# Fitting a Minibinder to a DUF2262 Protein

The site on the DUF2262 domain-containing protein of *Clostridioides mangenotii* posed a problem of mixed chemistry. Aromatic and aliphatic side chains lay among numerous carboxylates, so a partner had to cover nonpolar surface without leaving charged groups cut off from both water and countercharges.

Target sequence: MKELNIKNYIAEMPDGDDIEIMDFDLDPISNKVVLYIVDFIKPIGQLSTSEIDKVTNSINKRLNWIKSNYEIIENGVTEGEIADLVDDWVSSAKPSEGEENTYIIEDDQKVTVPVSKDSFKKSLGLDSIAIYMDEKFEVDIADLYITCSPDYFEGHAINISISKAKEIKYRGLIG

Starting 73-residue minibinder: MIRPLNRYRANGRRRRVRAFLTPDGDNILVRLELSDRNTVEEREYTIPKEEARGEDEKINALVAEYIAEVDAQ

The predicted pose of the binder on its target:
Amino acid sequence: MKELNIKNYIAEMPDGDDIEIMDFDLDPISNKVVLYIVDFIKPIGQLSTSEIDKVTNSINKRLNWIKSNYEIIENGVTEGEIADLVDDWVSSAKPSEGEENTYIIEDDQKVTVPVSKDSFKKSLGLDSIAIYMDEKFEVDIADLYITCSPDYFEGHAINISISKAKEIKYRGLIG
Amino acid sequence: MIRPLNRYRANGRRRRVRAFLTPDGDNILVRLELSDRNTVEEREYTIPKEEARGEDEKINALVAEYIAEVDAQ
Repeated sequence: MKELNIKNYIAEMPDGDDIEIMDFDLDPISNKVVLYIVDFIKPIGQLSTSEIDKVTNSINKRLNWIKSNYEIIENGVTEGEIADLVDDWVSSAKPSEGEENTYIIEDDQKVTVPVSKDSFKKSLGLDSIAIYMDEKFEVDIADLYITCSPDYFEGHAINISISKAKEIKYRGLIG
Repeated sequence: MIRPLNRYRANGRRRRVRAFLTPDGDNILVRLELSDRNTVEEREYTIPKEEARGEDEKINALVAEYIAEVDAQ
């Protein structure tokens, strides 16, 4: 896994208290994750060398944890309450004329309900991660945003929150 | 692709508003959550499904209205 060093991003936005990294490589999960690091207690240009090192180590540790546990996280999506919403969202789209139980969703994609759990699982992709920093320069909450292809939820992402204690909470569809 | 985080600062605190969507027949139940690391308040709205499609204009308006009401206290 490619290790992150936040020092590389401080010079770009020293007065900010957030970092945004496009196309972050979280191999093998995705090579184009958007990574947000947010809630720094002071402007990132004011972080000391030791604070930068502490933040960097904490983020890399959390990212490694997410990578190692991603299958568990993803299975919770497909086996949980969010999976029950797929058919309802799809079936509220425009019916495809002459095709029973078939609907036209975003980008003229045709989807026939019911959508199998296997199809739903295959549709999932990690879009972004938001890392929330605490006052001790350690990672607190990490939020994951997962999208579907086909776009069953019409642009809405699935939000999962991972606490500092590594408790996984499936928050639902976020608007 | 991802919606902006609805974070803001008020009275020295960082807060976050999230809108969670649950289908309910021809409607969408919109649950707004205000938190500052812990969930502190919730508010619910019901809107027609067609208002939750495409651009999130209606949902964003509900979020903005909620933030304005909280900050007016």

All structures and binding outcomes here were computed, not measured. Each variant was built from the best design so far, the incumbent, and its edits were carried forward only if it replaced that design.

## The second strand and its neighbors

In R16K/E33I, the edits replaced binder Arg16, which rested against target Tyr132, and binder Glu33, which formed a salt bridge with target Arg171. The pair was predicted to weaken binding. Lys16 kept the tyrosine contact, but Ile33 found no lasting partner. The lost salt bridge was a plausible cause, although neither edit was tested alone.

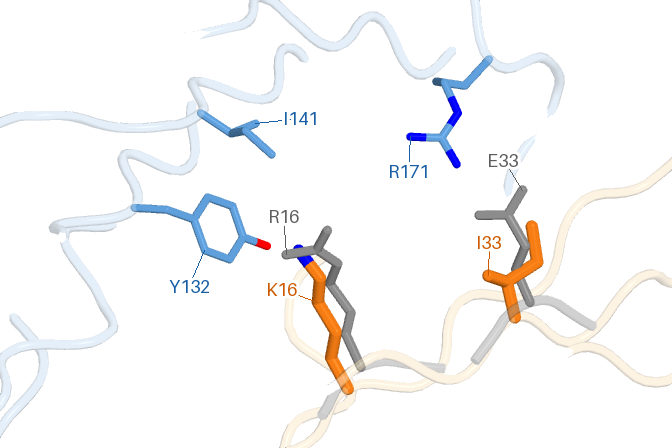
R16K/E33I beside target Tyr132 and Arg171, with old side chains gray, new ones orange and target residues blue. Throughout, dashed lines are the polar contacts of just the one model drawn; a bond that most other predictions lack is treated as absent in the text.

R15Y changed a second-strand arginine that had no steady contact with the target. It appeared to hurt predicted binding severely. The variant could not be placed reliably on the target, and the contacts offered no explanation.

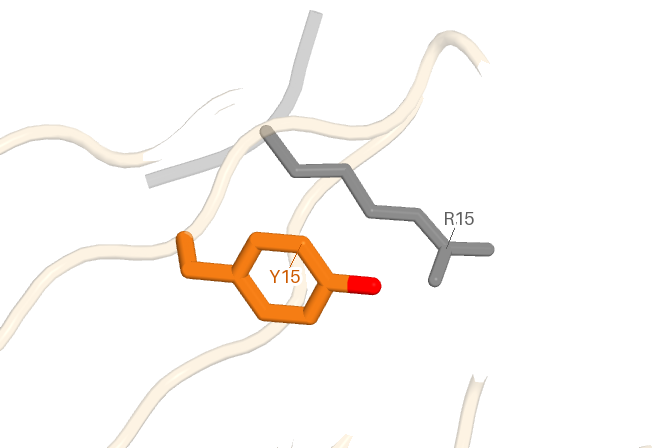
R15Y, with the variant laid onto the earlier design's pose.

L21F/E33K/A52K altered binder Leu21, which lay against target Trp89, His156 and Gly175; Glu33, the partner of target Arg171; and Ala52, whose backbone hydrogen-bonded to target His156. The variant was predicted to bind more loosely. Its placement was uncertain, so repulsion between binder Lys33 and target Arg171 remained only a possible reason.

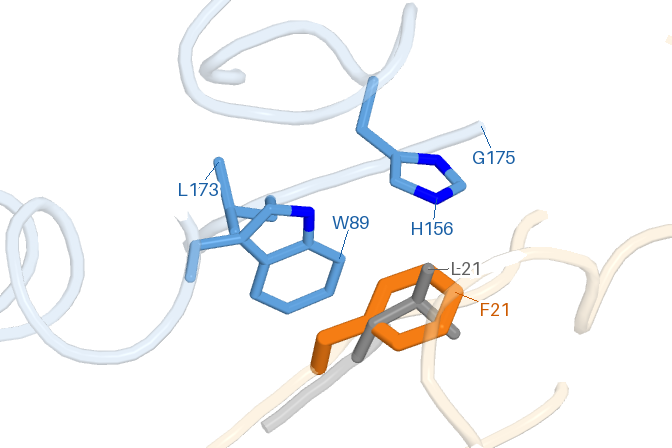
L21F amid target Trp89, His156, Leu173 and Gly175.

## The N-terminal loop and the target helix

I2P/P4W/T22I replaced binder Ile2, which touched target Asp127 and Tyr145, along with Pro4 and Thr22, which had no stable contacts. This variant was the stronger predicted binder and became the incumbent. Pro2 met target Tyr36, Ile22 stayed unengaged, and Trp4 spread across target Asp127, Tyr145, Ala157 and Ile174. The broad indole may have covered more of the target's sheet, but its contribution was not isolated.

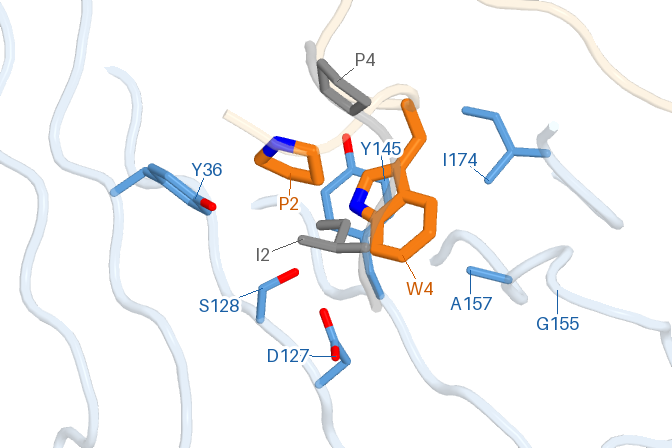
P4W and I2P near target Tyr36, Asp127, Tyr145 and Ile174, with the old binder laid onto the new pose.

P23E/K49R changed binder residues facing a target helix: Pro23 touched target Leu85, while Lys49 paired with target Asp88 and touched Ser92. The edits were a predicted improvement and passed into the incumbent. Glu23 lay against Leu85 and Asp88, and Arg49 kept only the Ser92 contact. A lost salt bridge and adjacent carboxylates hardly explained a gain. The binder may have settled differently, since its Trp4 now also touched target Thr147 and Gly175 and hydrogen-bonded to the Gly155 backbone.

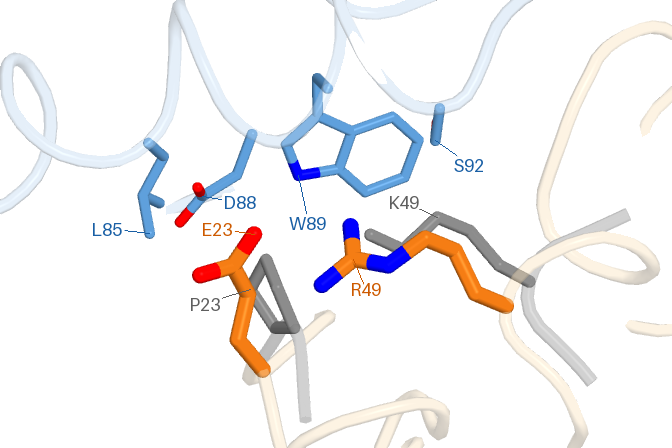
P23E/K49R beside target Leu85, Asp88, Trp89 and Ser92.

## The face and edge of the target sheet

P2F/W4P/F20Y replaced binder Pro2, beside target Tyr36; Trp4, lying across the sheet; and Phe20, against target Asn159, Arg171 and Ile174. With these edits, the modelled complex weakened. Phe2 took over part of the tryptophan's site, Pro4 met target Tyr36 and Tyr145, and Tyr20 added hydrogen bonds to Asn159 and Arg171. These contacts apparently did not make up for the missing indole.

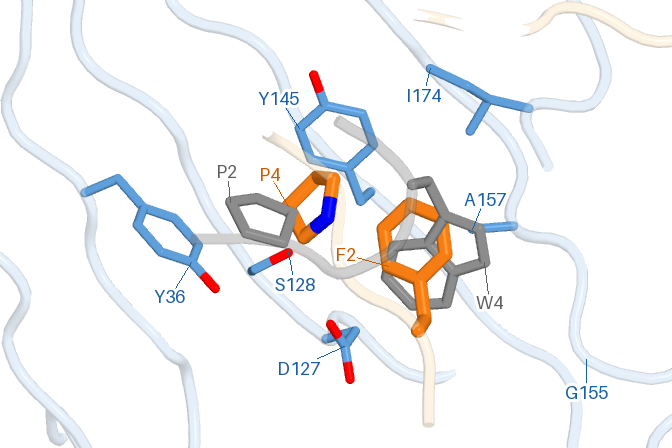
W4P and P2F near target Tyr36, Tyr145, Ala157 and Ile174.

A19Y/L21F/R49F put rings in place of binder Ala19, backbone-paired with target Gly175; Leu21, against target Trp89, His156 and Gly175; and Arg49, beside target Ser92. The combination weakened predicted binding. Backbone pairing survived and Phe49 reached target Asp88 and Trp89, but binder Trp4 lost its hydrogen bond and Arg9 its salt bridge to target Asp17. The added bulk may have shifted the binder.

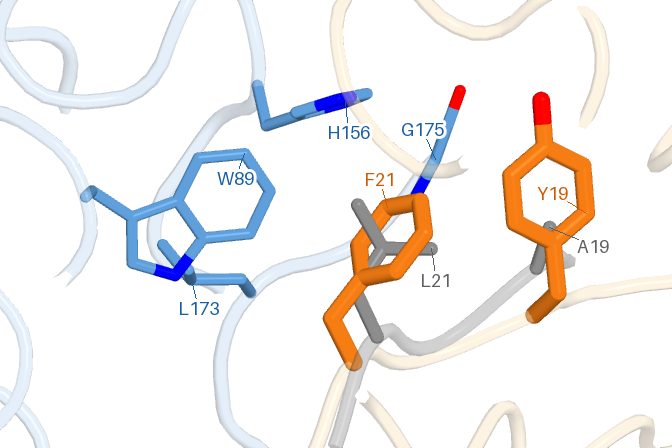
L21F and A19Y beside target Trp89, His156, Leu173 and Gly175.

P2I/G54N changed binder Pro2, on target Tyr36, and Gly54, which grazed target Glu106 and Glu154. The pair seemed neutral for predicted binding, so the incumbent stayed. Ile2 added contacts with target Ser128, Ala130 and Tyr145, while Asn54 remained peripheral. Touching more residues brought no evident advantage.

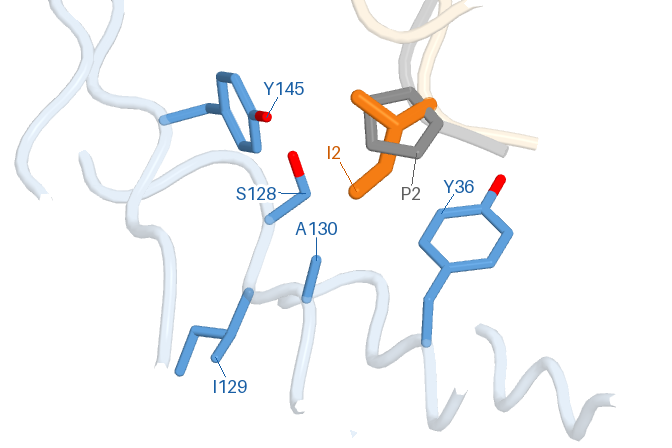
P2I near target Tyr36, Ser128, Ala130 and Tyr145.

F20L removed the binder ring that lay on target Asn159, Arg171 and Ile174. The variant was predicted to hold the target more loosely. Leu20 no longer reached Asn159, and binder Trp4 lost its contacts with target Thr147, Gly155 and Gly175. This single edit suggested that the flat ring both spanned its own patch and helped seat the N-terminal loop.

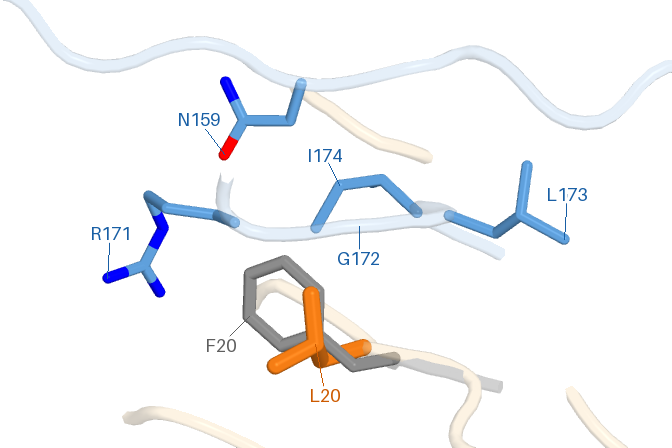
F20L against target Asn159, Arg171 and Ile174.

L21F/E23P/K58R altered binder Leu21, near target Trp89 and His156; Glu23, on target Leu85 and Asp88; and the unengaged helical Lys58. This variant was the weaker predicted binder. Phe21 left Trp89 and gained target Leu173 and Ile174, Pro23 touched Leu85 and Trp89, and binder Trp4 lost its hydrogen bond. Every variant containing Phe21 had fared worse, suggesting that leucine fitted better, though other edits were always present.

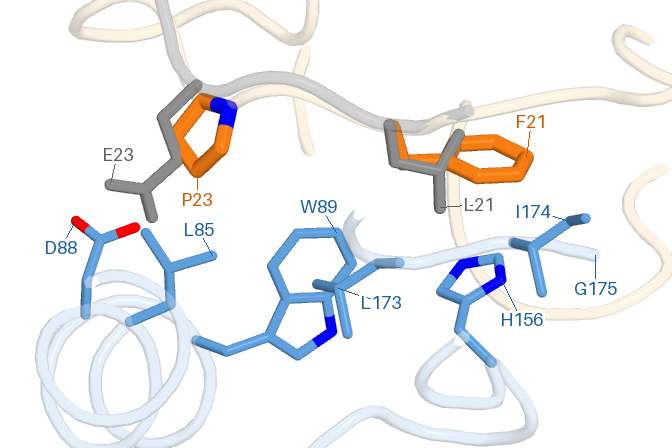
L21F and E23P near target Leu85, Asp88, Trp89 and His156.

M1F/W4A/D56Q replaced binder Met1, whose backbone bonded to target Tyr36; Trp4, spanning the sheet; and Asp56, which brushed target His156 and Gly175. The edits were a large setback for predicted binding. Phe1 lay on Tyr36 and Gln56 on His156, but Ala4 scarcely reached target Ile174. A methyl group probably left most of the indole's site uncovered.

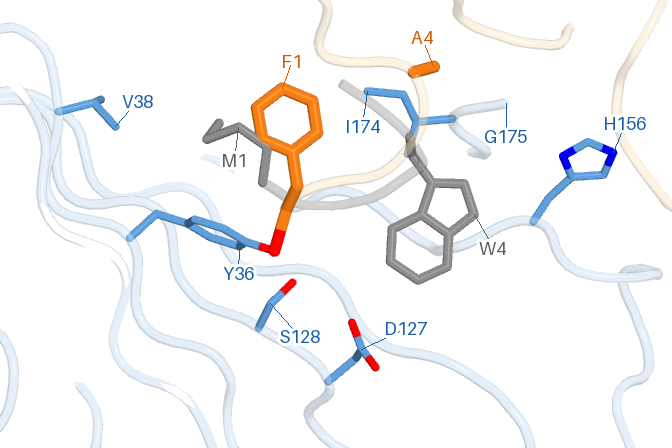
W4A and M1F near target Tyr36, Asp127 and Ile174.

F20I/E23R changed binder Phe20, on target Asn159, Arg171 and Ile174, and Glu23, beside target Leu85 and Asp88. Owing to the pair, the modelled complex weakened greatly. Arg23 formed a salt bridge with Asp88, but Ile20 only skimmed the sheet. The β-branched side chain probably replaced the ring poorly, although a cost from Arg23 could not be excluded.

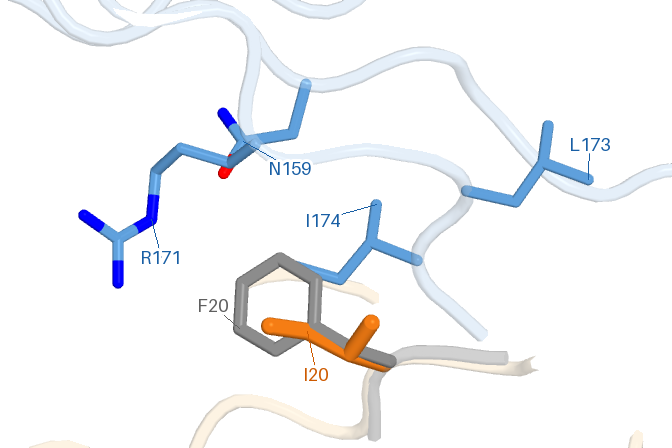
F20I beside target Asn159, Arg171, Leu173 and Ile174.

## The acidic loops

R14Q/R53A removed binder Arg14, which paired with target Asp17 and Asp39 and bonded to the Phe40 backbone, and binder Arg53, which engaged target Ser92 and Glu154. The edits sharply weakened predicted binding. No dependable bound arrangement emerged. These arginines plausibly anchored separate parts of an acidic surface, but their individual shares were unresolved.

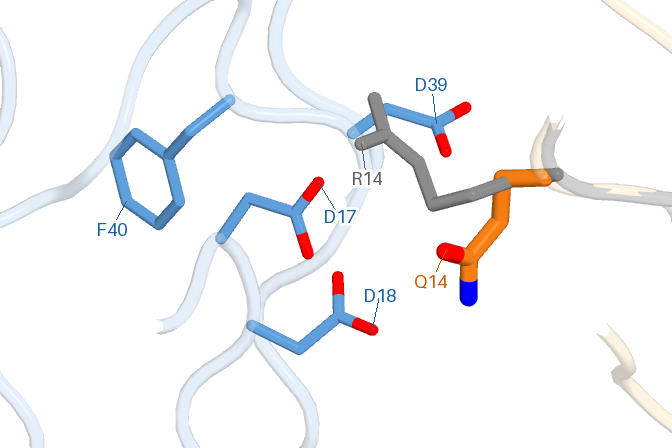
R14Q near target Asp17, Asp18, Asp39 and Phe40, with the variant laid onto the earlier design's pose.

## The sheet and its margins

L5V shortened a binder loop residue that only brushed target Tyr132 and Tyr145. It appeared to help predicted binding, and the variant became the incumbent. Val5 settled on Tyr145, binder Pro2 gained target Ala130, and binder Arg37 paired with target Glu135. The compact side chain may have let the loop sit closer.

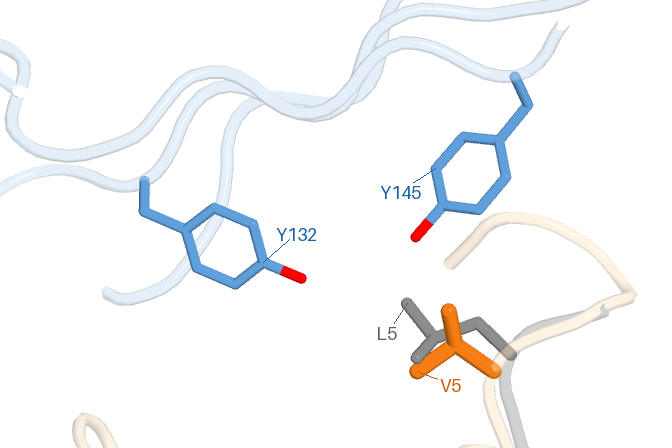
L5V beside target Tyr132 and Tyr145.

F20L/I28L/E50G altered binder Phe20, on target Asn159, Arg171 and Ile174; Ile28, just reaching target Trp89; and Glu50, without a steady partner. The variant was predicted to bind far more loosely, and its position on the target was uncertain. F20L had already been unfavorable alone, and a more flexible Gly50 loop might have compounded the loss.

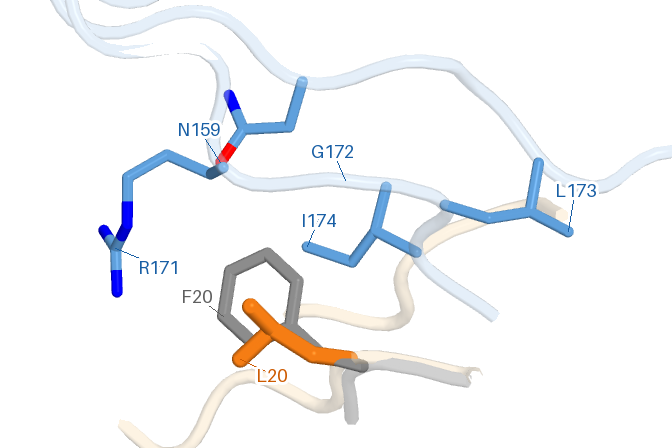
F20L near target Asn159, Arg171 and Ile174, with the variant laid onto the earlier design's pose.

W4H/I28F/R37Y replaced binder Trp4, across the sheet; Ile28, at the fringe of target Trp89; and Arg37, paired with target Glu135. This was much the weaker predicted binder. Phe28 met Trp89 and Tyr37 hydrogen-bonded to Glu135, but His4 reached only target Ile174 and Gly175. The smaller ring and the lost salt bridge could both have contributed.

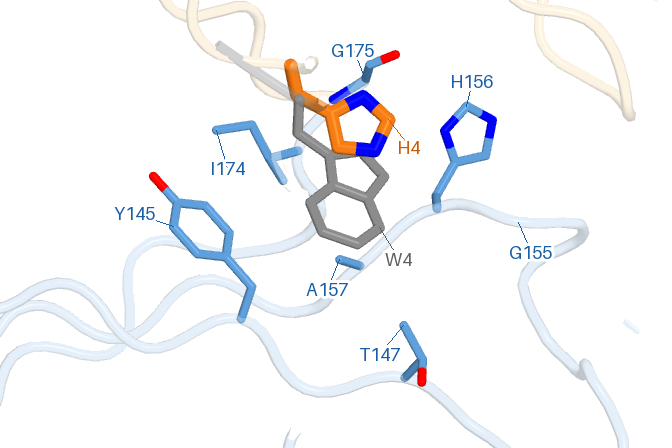
W4H near target Tyr145, Ala157, Ile174 and Gly175.

M1G/F20L trimmed binder Met1, now resting on target Val38 and Tyr132, and Phe20, on target Asn159, Arg171 and Ile174. With both edits, the modelled complex weakened. Gly1 made only glancing contacts, Leu20 kept just Arg171, and binder Trp4 lost its hydrogen bond. The resemblance to F20L alone suggested a shared cause.

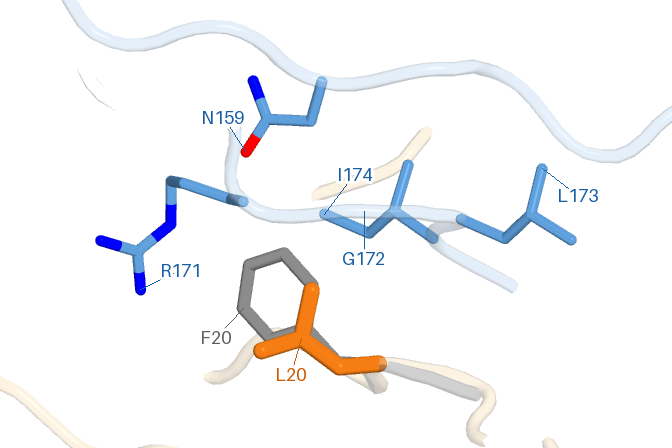
F20L beside target Asn159, Arg171 and Ile174.

## The whole interface

The best design carried I2P/P4W/L5V/T22I/P23E/K49R. It was predicted to bind far better than the start, through a confidently modelled interface.

Final sequence: MPRWVNRYRANGRRRRVRAFLIEDGDNILVRLELSDRNTVEEREYTIPREEARGEDEKINALVAEYIAEVDAQ

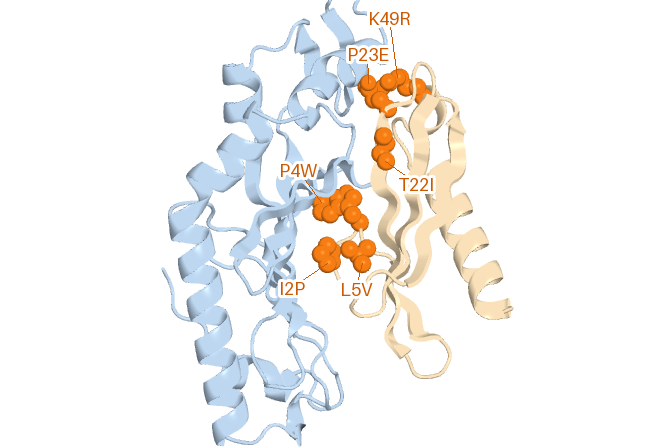
The final complex, with the target pale blue, the binder pale orange and side chains that differ from the start as orange spheres.

The predictions favored a binder strand paired through the backbones of Ala19 and Leu21 with target Gly175 and Leu173, supported by well-fitted nonpolar side chains. On the binder, these were a broad indole at position 4, a compact valine at 5, a phenyl ring at 20 and probably leucine at 21. Only the preferences at 5 and 20 rested on single edits.

Around this center, the favored design kept arginines, including binder Arg14 and Arg53, facing the acidic loops, and Glu33 facing target Arg171. Binder Glu23 and Arg49 were favored as a pair, despite simple charge rules. The predictions argued against smaller residues at 4, aliphatic replacements at 20, phenylalanine at 21 and removal of the charged anchors, even where such variants gained contacts elsewhere.